Nanobody designs against a cell wall hydrolase SleB domain-containing protein

Target sequence: MLIQGAILCLAMNIYHEARGEPVKGQIAVGTVTMNRANWDVKEICPVVYAPKQFSWTSLHKHPHRHPPQHDKSWQRAQRLAQWIVEGKLADVTKGATFFHAHSARPAWRHAFQRTVVIGNHVFYASR

Starting nanobody, numbered sequentially along the chain: DVQLQASGGGSVQAGGSLRLSCVASQNLSNIKMVGWYRQVPGSQRERVALIRVDRTDYAGSVEGRFTISRDNAKNSIYLQMNNLKPEDSAVYYCRALRSVDYWGQGTQVTVSS

Predicted complex (target, then binder):
């Protein structure tokens, strides 16, 4: 199984959802993505690009086009994604599978247990 | 490159126990993530247990009943399954991840009521 493609899918999600967050917050978003994928490498790309999972995928004209290689945020997203996929980083979210920006008030948040706030994101796990 | 051989499956009555074993053809000591997954025909593979650098994760349906462990000296990964239920019936696959994602061939577990 080729894991480099899966690493890039995870890096895309980190980049678009969290590139402006502190590193712990970027790790957290990547870990949520892995928790949704059940840590199964073949499920990472489907989870990232599934309809209604991460809004950036439907809002961007070219959601599969990678950022430029000289983009420092993209370089960091790729390094973090590799370490996350390889199981080298702790799950700082306590098993979260959802998050939202601190300023948002999505209705679904009442159905889940809040686990942690990191940067501008609030993280949630199933009850 | 790395081959994983799963064994220890079989038929057991509800409430019983089984111990699954997975032997790797090469050294596992540098592998940080190992686990067991299960699959019922027609369904997506489900994570059962996963050892990571700082924690061991279990599916909620098996927590308290199953225990994953590893023995690096024997290049082996184990799953102790206690208090088995009919819904635990599945093919169980061991997994090891390094630069490549390695999966065992599976071992069938069948739990009868």
């Amino acid at each position: 199984m080729l894991i480099q493609g899966a690493i890039l899918c995870l890096a895309m999600n980190i980049y678009h959802e969290a590139r402006g967050e502190p590193v712990k917050g970027q790790i957290a978003v990547g870990t949520v993505t892995m928790n949704r994928a059940n840590w199964d490498v073949k499920e990472i790309c489907p989870v990232v690009y599934a309809p209604k999972q991460f809004s950036w995928t439907s809002l961007h004209k070219h959601p599969h086009r990678h950022p430029p290689q000289h983009d420092k945020s993209w370089q960091r997203a790729q390094r973090l994604a590799q370490w996350i996929v390889e199981g080298k980083l702790a799950d700082v979210t306590k098993g979260a599978t959802f998050f939202h920006a601190h300023s948002a008030r999505p209705a679904w948040r009442h159905a889940f247990q809040r686990t942690v706030v990191i940067g501008n994101h609030v993280f949630y796990a199933s009850r | 490159d790395v081959q994983l051989q799963a064994s220890g499956g079989g038929s057991v009555q509800a409430g019983g126990s089984l111990r699954l074993s997975c032997v790797a053809s090469q050294n596992l000591s540098n592998i940080k993530m190992v686990g067991w997954y299960r699959q019922v025909p027609g369904s997506q593979r489900e994570r059962v247990a996963l050892i990571r650098v700082d924690r061991t994760d279990y599916a909620g349906s098996v927590e308290g009943r199953f225990t994953i462990s590893r023995d690096n000296a024997k290049n082996s990964i184990y799953l102790q399954m206690n208090n088995l239920k009919p819904e635990d019936s599945a093919v169980y696959y061991c997994r090891a991840l390094r630069s490549v994602d390695y999966w065992g061939q599976g071992t069938q577990v069948t739990v009868s009521s």

All structures and binding effects described here are computed predictions rather than measurements.

Trial 1 makes the CDR3 replacements R95→K/L97→R/D101→S. R95 hydrogen-bonds to the backbone of target W39, L97 packs against target I3, V41 and V85, and D101 touches target M1 and V41 near the like-charged D40. Predicted binding suffers badly, and no reliable pose emerges. Putting a charge among greasy side chains at 97 is a plausible cause, though the replacements cannot be separated.

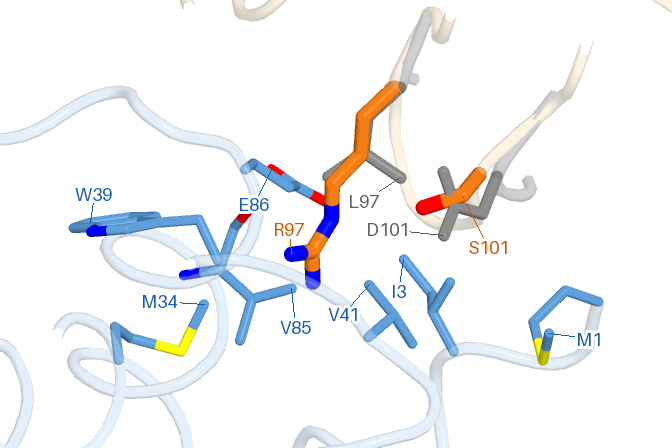
L97→R/D101→S overlaid on the earlier pose near target M1, I3, V41 and V85, with old side chains gray, new ones orange and target residues blue. Dashes in these pictures mark polar contacts in a single prediction; the text follows the consensus of the predictions, so the two can differ.

Trial 2 makes L50→Y/V53→A/R55→N in CDR2. L50 rests on target W39, V53 on target L89, and R55 grazes target D91 and K94. This binder is predicted to engage the target far less tightly than the starting design. Its placement is uncertain, but the larger tyrosine may crowd W39.

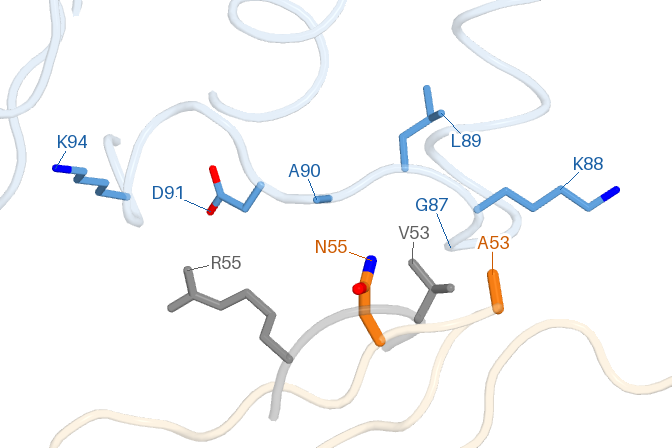
V53→A/R55→N beside target L89, D91 and K94.

Trial 3 pairs L50→E/D101→F, changing the leucine on target W39 and the aspartate by target M1 and V41. The takeaway is that predicted binding deteriorates sharply. No dependable complex forms in the model. Glutamate is a poor substitute for a nonpolar contact with tryptophan, although the phenylalanine could also be responsible.

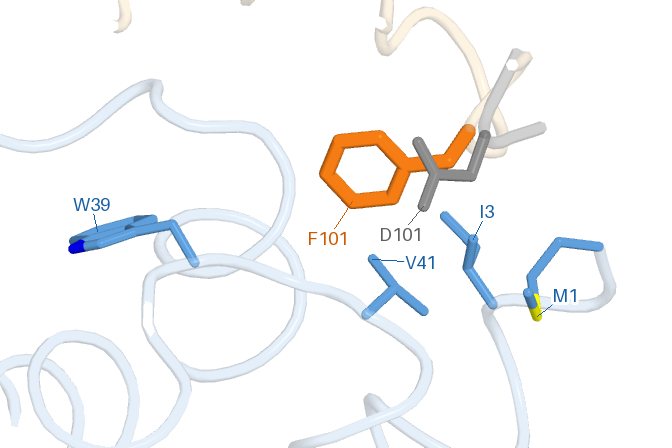
D101→F overlaid on the earlier pose near target M1 and V41.

Trial 4 makes M33→L in CDR1, where methionine packs on target W39. Relative to the starting design, this seems to favor complex formation in the model. Leucine keeps the W39 contact and also reaches target E86 and G87, so its branched shape probably fits better between them. This variant becomes the current lead.

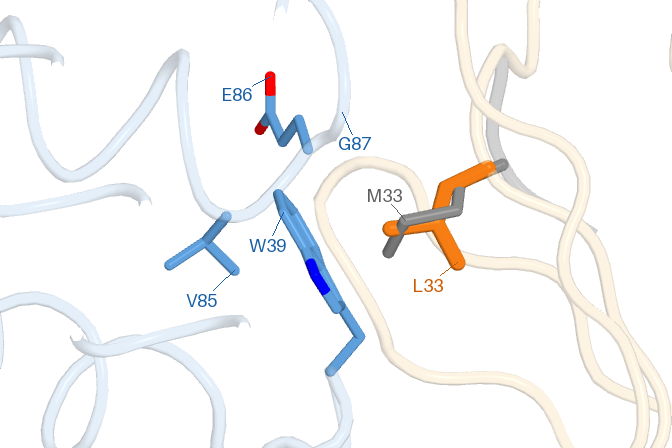
M33→L among target W39, E86 and G87.

Trial 5 makes V53→I/D101→S. In the current lead, V53 lies against target K88 and L89, while D101 shares a backbone hydrogen bond with target M1 and touches V41 near D40. The variant is predicted to perform far worse, without a trustworthy pose. Serine should relieve repulsion from D40, but any such benefit appears outweighed, whether by losing the aspartate or enlarging residue 53.

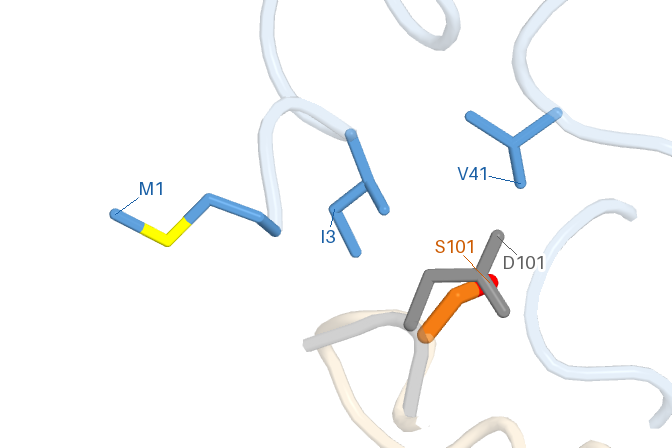
D101→S overlaid on the earlier pose near target M1, I3 and V41.

Trial 6 makes D54→I/R98→N. D54 touches target A90 and hydrogen-bonds to the backbone of D91, and R98 only brushes target I3 and E86. With this pair, predicted binding suffers greatly. The model cannot settle on a pose. Isoleucine's side chain cannot form hydrogen bonds and may fit this loop poorly, but the loss of R98 could matter too.

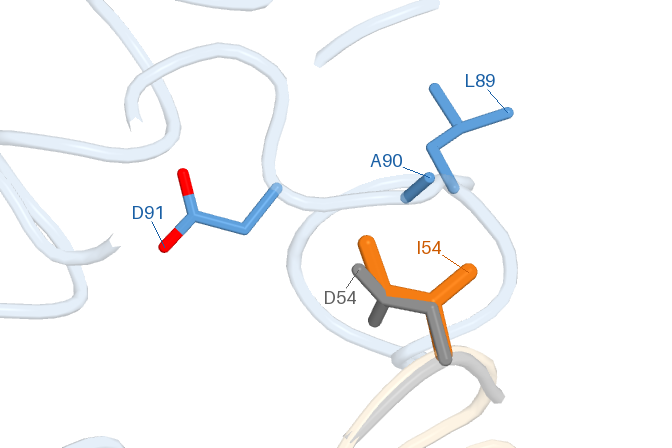
D54→I overlaid on the earlier pose near target L89, A90 and D91.

Trial 7 makes V53→A/V100→S, replacing the valine on target K88 and L89 and one that skims target M1 and I3. The resulting binder is expected to engage more tightly than the current lead. A53 forms a backbone-to-backbone hydrogen bond with target G87 and packs on L89 and A90, while S100 makes no lasting contact. Binder K32 gains target K88 and binder R52 gains G87, though D54 loses its contacts. The smaller alanine may let the backbones approach, but its contribution is not isolated. Both replacements are kept, and alanine's success here suggests it was not the main problem in trial 2.

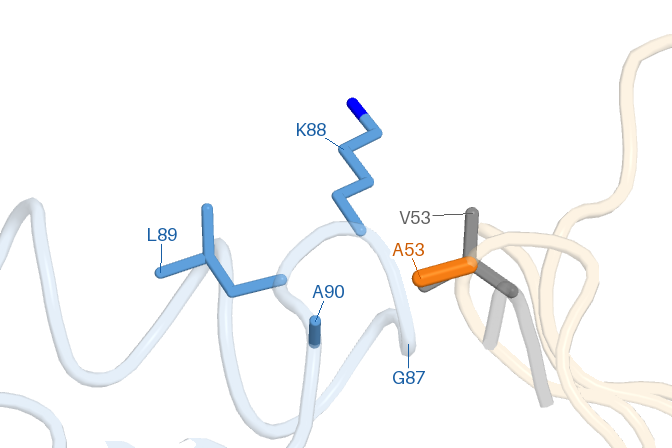
V53→A beside target G87, K88, L89 and A90.

Trial 8 makes L50→I/A53→L, altering the contact with target W39 and the alanine against target G87, L89 and A90. The computed result is that binding deteriorates severely, leaving no credible pose. Isoleucine branches closer to the backbone than leucine and may meet W39 awkwardly, or leucine at 53 may obstruct the backbone pairing.

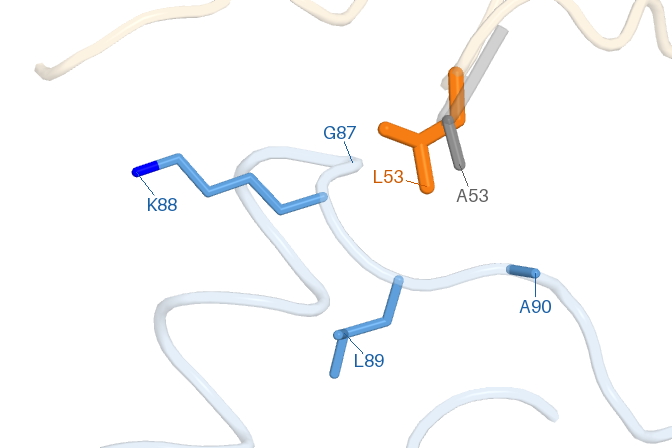
A53→L beside target G87, L89 and A90.

Trial 9 makes K32→N/T56→P. K32 sits against target K88, and T56 has no persistent target contact. Relative to the current lead, the pair is predicted to favor complex formation. N32 touches both G87 and K88, P56 stays clear, and the contacts of L33 with target E86 and A53 with target A90 fade. Removing a positive charge beside K88 could help, as could stiffening CDR2 with proline. Both are carried forward.

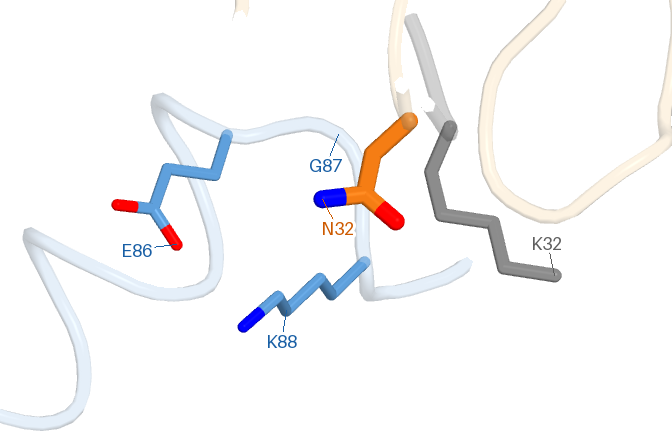
K32→N beside target E86, G87 and K88.

Trial 10 makes L28→I/D54→G/R55→A. Of these, only R55 reaches the target, grazing A90. The variant performs better than the current lead in the prediction and takes its place. None of the new residues holds a steady contact, so the contacts do not explain the gain. Altered loop conformation is one possibility.

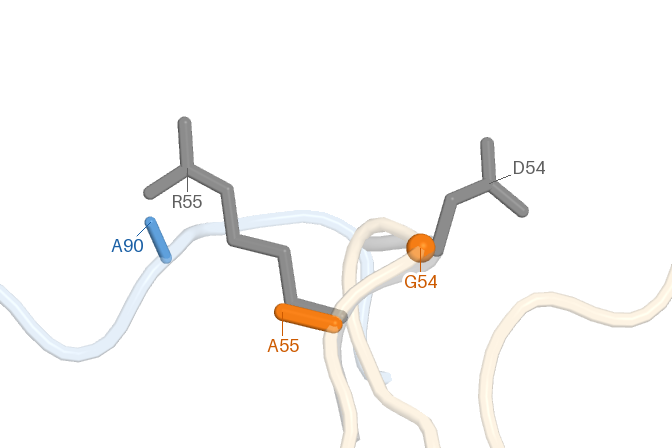
D54→G/R55→A near target A90.

Trial 11 makes S99→W/S100→Y, where both serines lightly touch target M1 and I3. Here, predicted binding suffers. W99 only brushes target M1, L2 and I3, while Y100 packs on M1 and L2. Binder R47 gains a hydrogen bond to target N38, and A53 gains contact with target K88. These additions do not account for the decline, though a possibly mobile chain end may offer bulky rings little support.

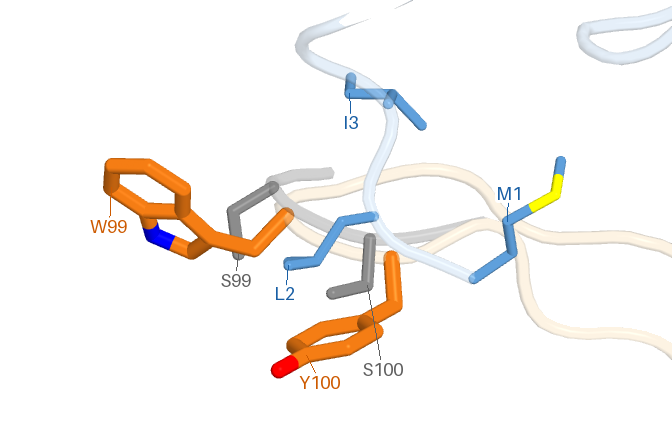
S99→W/S100→Y near target M1, L2 and I3.

Trial 12 makes R95→N alone, replacing the arginine that hydrogen-bonds to the backbone of target W39. This binder is predicted to engage far less tightly than the current lead. N95 loses touch with the target, and so do other pairings: binder L33 with W39, Y37 with the N38 backbone, and L97 with E86. Asparagine is probably too short to reach, and the wider losses suggest that arginine anchors this region.

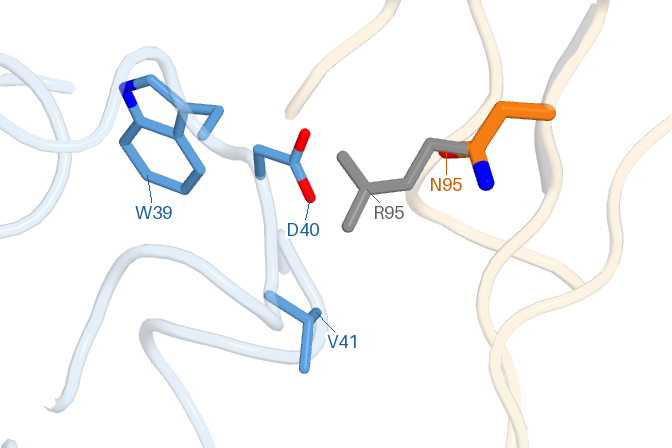
R95→N near target W39, D40 and V41.

Trial 13 makes L33→P/S99→G. L33 packs on target W39 and G87, while S99 skims target M1 and I3. The upshot is that predicted binding deteriorates markedly. P33 touches only target E86, binder N32 loses target K88, and G99 remains marginal. Losing leucine's cover over W39 is the likelier cause, although glycine may also loosen CDR3.

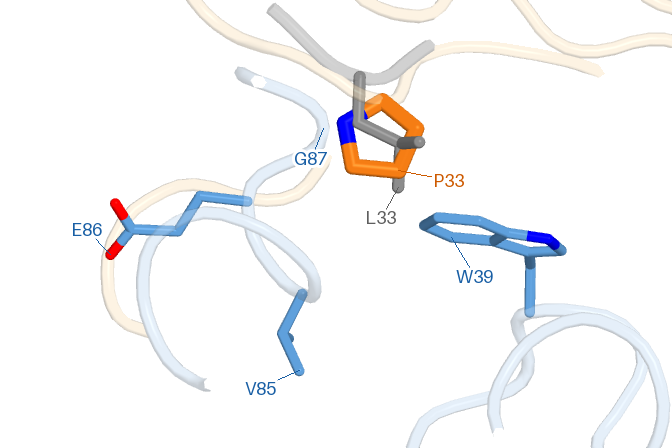
L33→P among target W39, E86 and G87.

Trial 14 makes N32→E/A53→T. N32 touches target G87 and K88, and A53 pairs with the G87 backbone while again packing on L89 and A90. The modelled changes seem to leave complex formation about unaffected. E32 touches only K88, with no salt bridge. T53 keeps the backbone pairing, adds hydrogen bonds to the G87 and K88 backbone, and packs on K88 and L89. Binder R47 also bonds to target N38. Gains and losses may cancel, and the current lead stays.

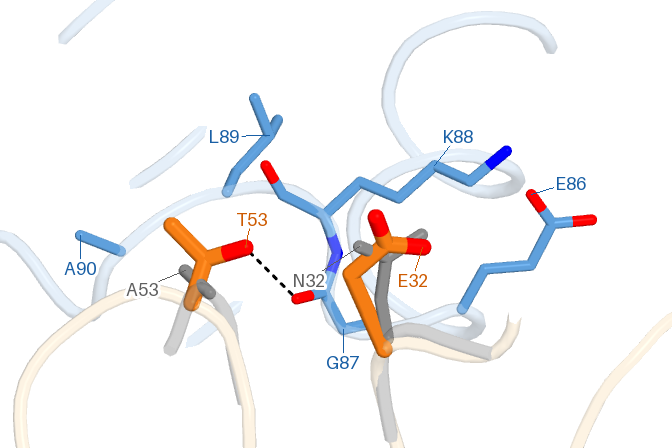
N32→E/A53→T beside target G87, K88, L89 and A90.

Trial 15 makes A53→N alone, at the same contact with target G87, L89 and A90. The variant is predicted to perform on par with the current lead and is not adopted. N53 preserves the G87 backbone bond and trades A90 for K88. The pairing apparently tolerates a modest polar side chain, so smallness alone is not the requirement.

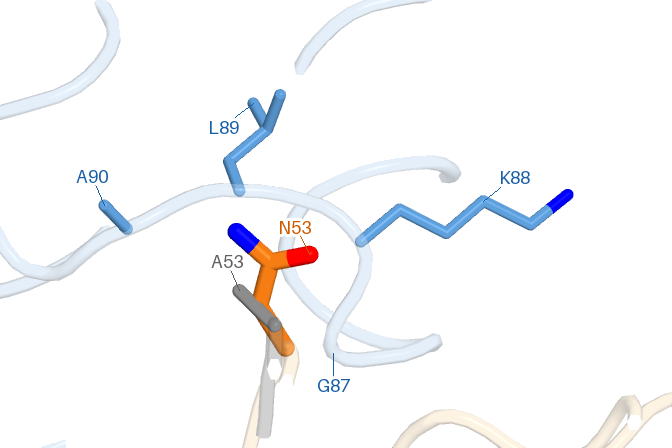
A53→N beside target G87, K88, L89 and A90.

Trial 16 makes N32→M/R52→W. N32 lies against target G87 and K88, while R52 packs on target W39 and G87 and forms a salt bridge with D91. Predicted binding suffers heavily, with no well-defined pose. Tryptophan cannot supply that salt bridge and may crowd W39, although methionine's part is unresolved.

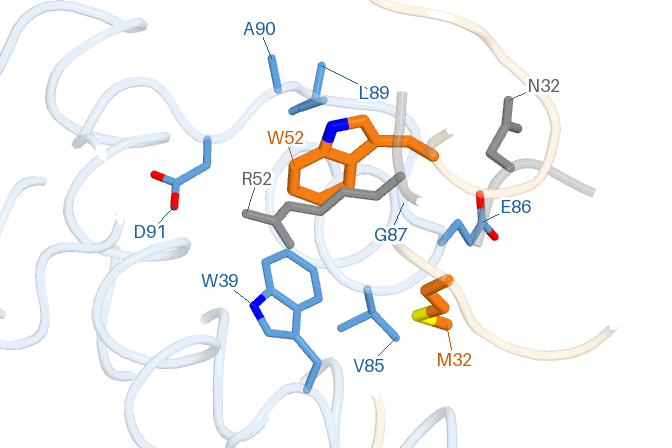
N32→M/R52→W near target W39, G87 and D91.

The best design overall comes from trial 10 and carries L28→I/K32→N/M33→L/V53→A/D54→G/R55→A/T56→P/V100→S. It is predicted to bind far better than the start, with a confidently modelled interface.

Final sequence: DVQLQASGGGSVQAGGSLRLSCVASQNISNINLVGWYRQVPGSQRERVALIRAGAPDYAGSVEGRFTISRDNAKNSIYLQMNNLKPEDSAVYYCRALRSSDYWGQGTQVTVSS

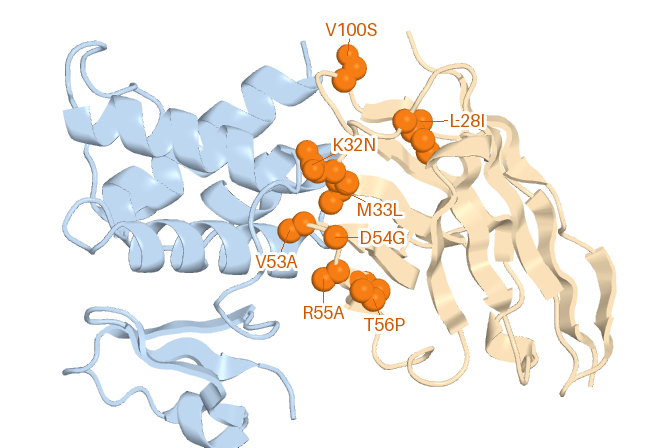
The final complex, with the target pale blue, the binder pale orange and side chains that differ from the start as orange spheres.

The predictions favor a binder that surrounds target W39 with L33, L50 and R52, while R95 and framework Y37 hydrogen-bond to the target backbone there. Leucine at 33 and arginine at 95 have the clearest support, from single replacements. R52 and framework R45 supply positive partners for target D91 and D40, and nonpolar L97 covers target I3 and V85. Along target G87 to A90, the models favor backbone pairing through alanine at 53, with asparagine or threonine tolerated, and accept a neutral polar residue at 32.

The predictions argue against shortening R95 and against aromatic residues at both 99 and 100. Every variant that changes L50, R52, L97 or D101, puts proline at 33, or puts leucine or isoleucine at 53 fares far worse in the models. All of these carry other replacements, so they are warnings rather than individual verdicts. Added contacts alone do not ensure better predicted binding.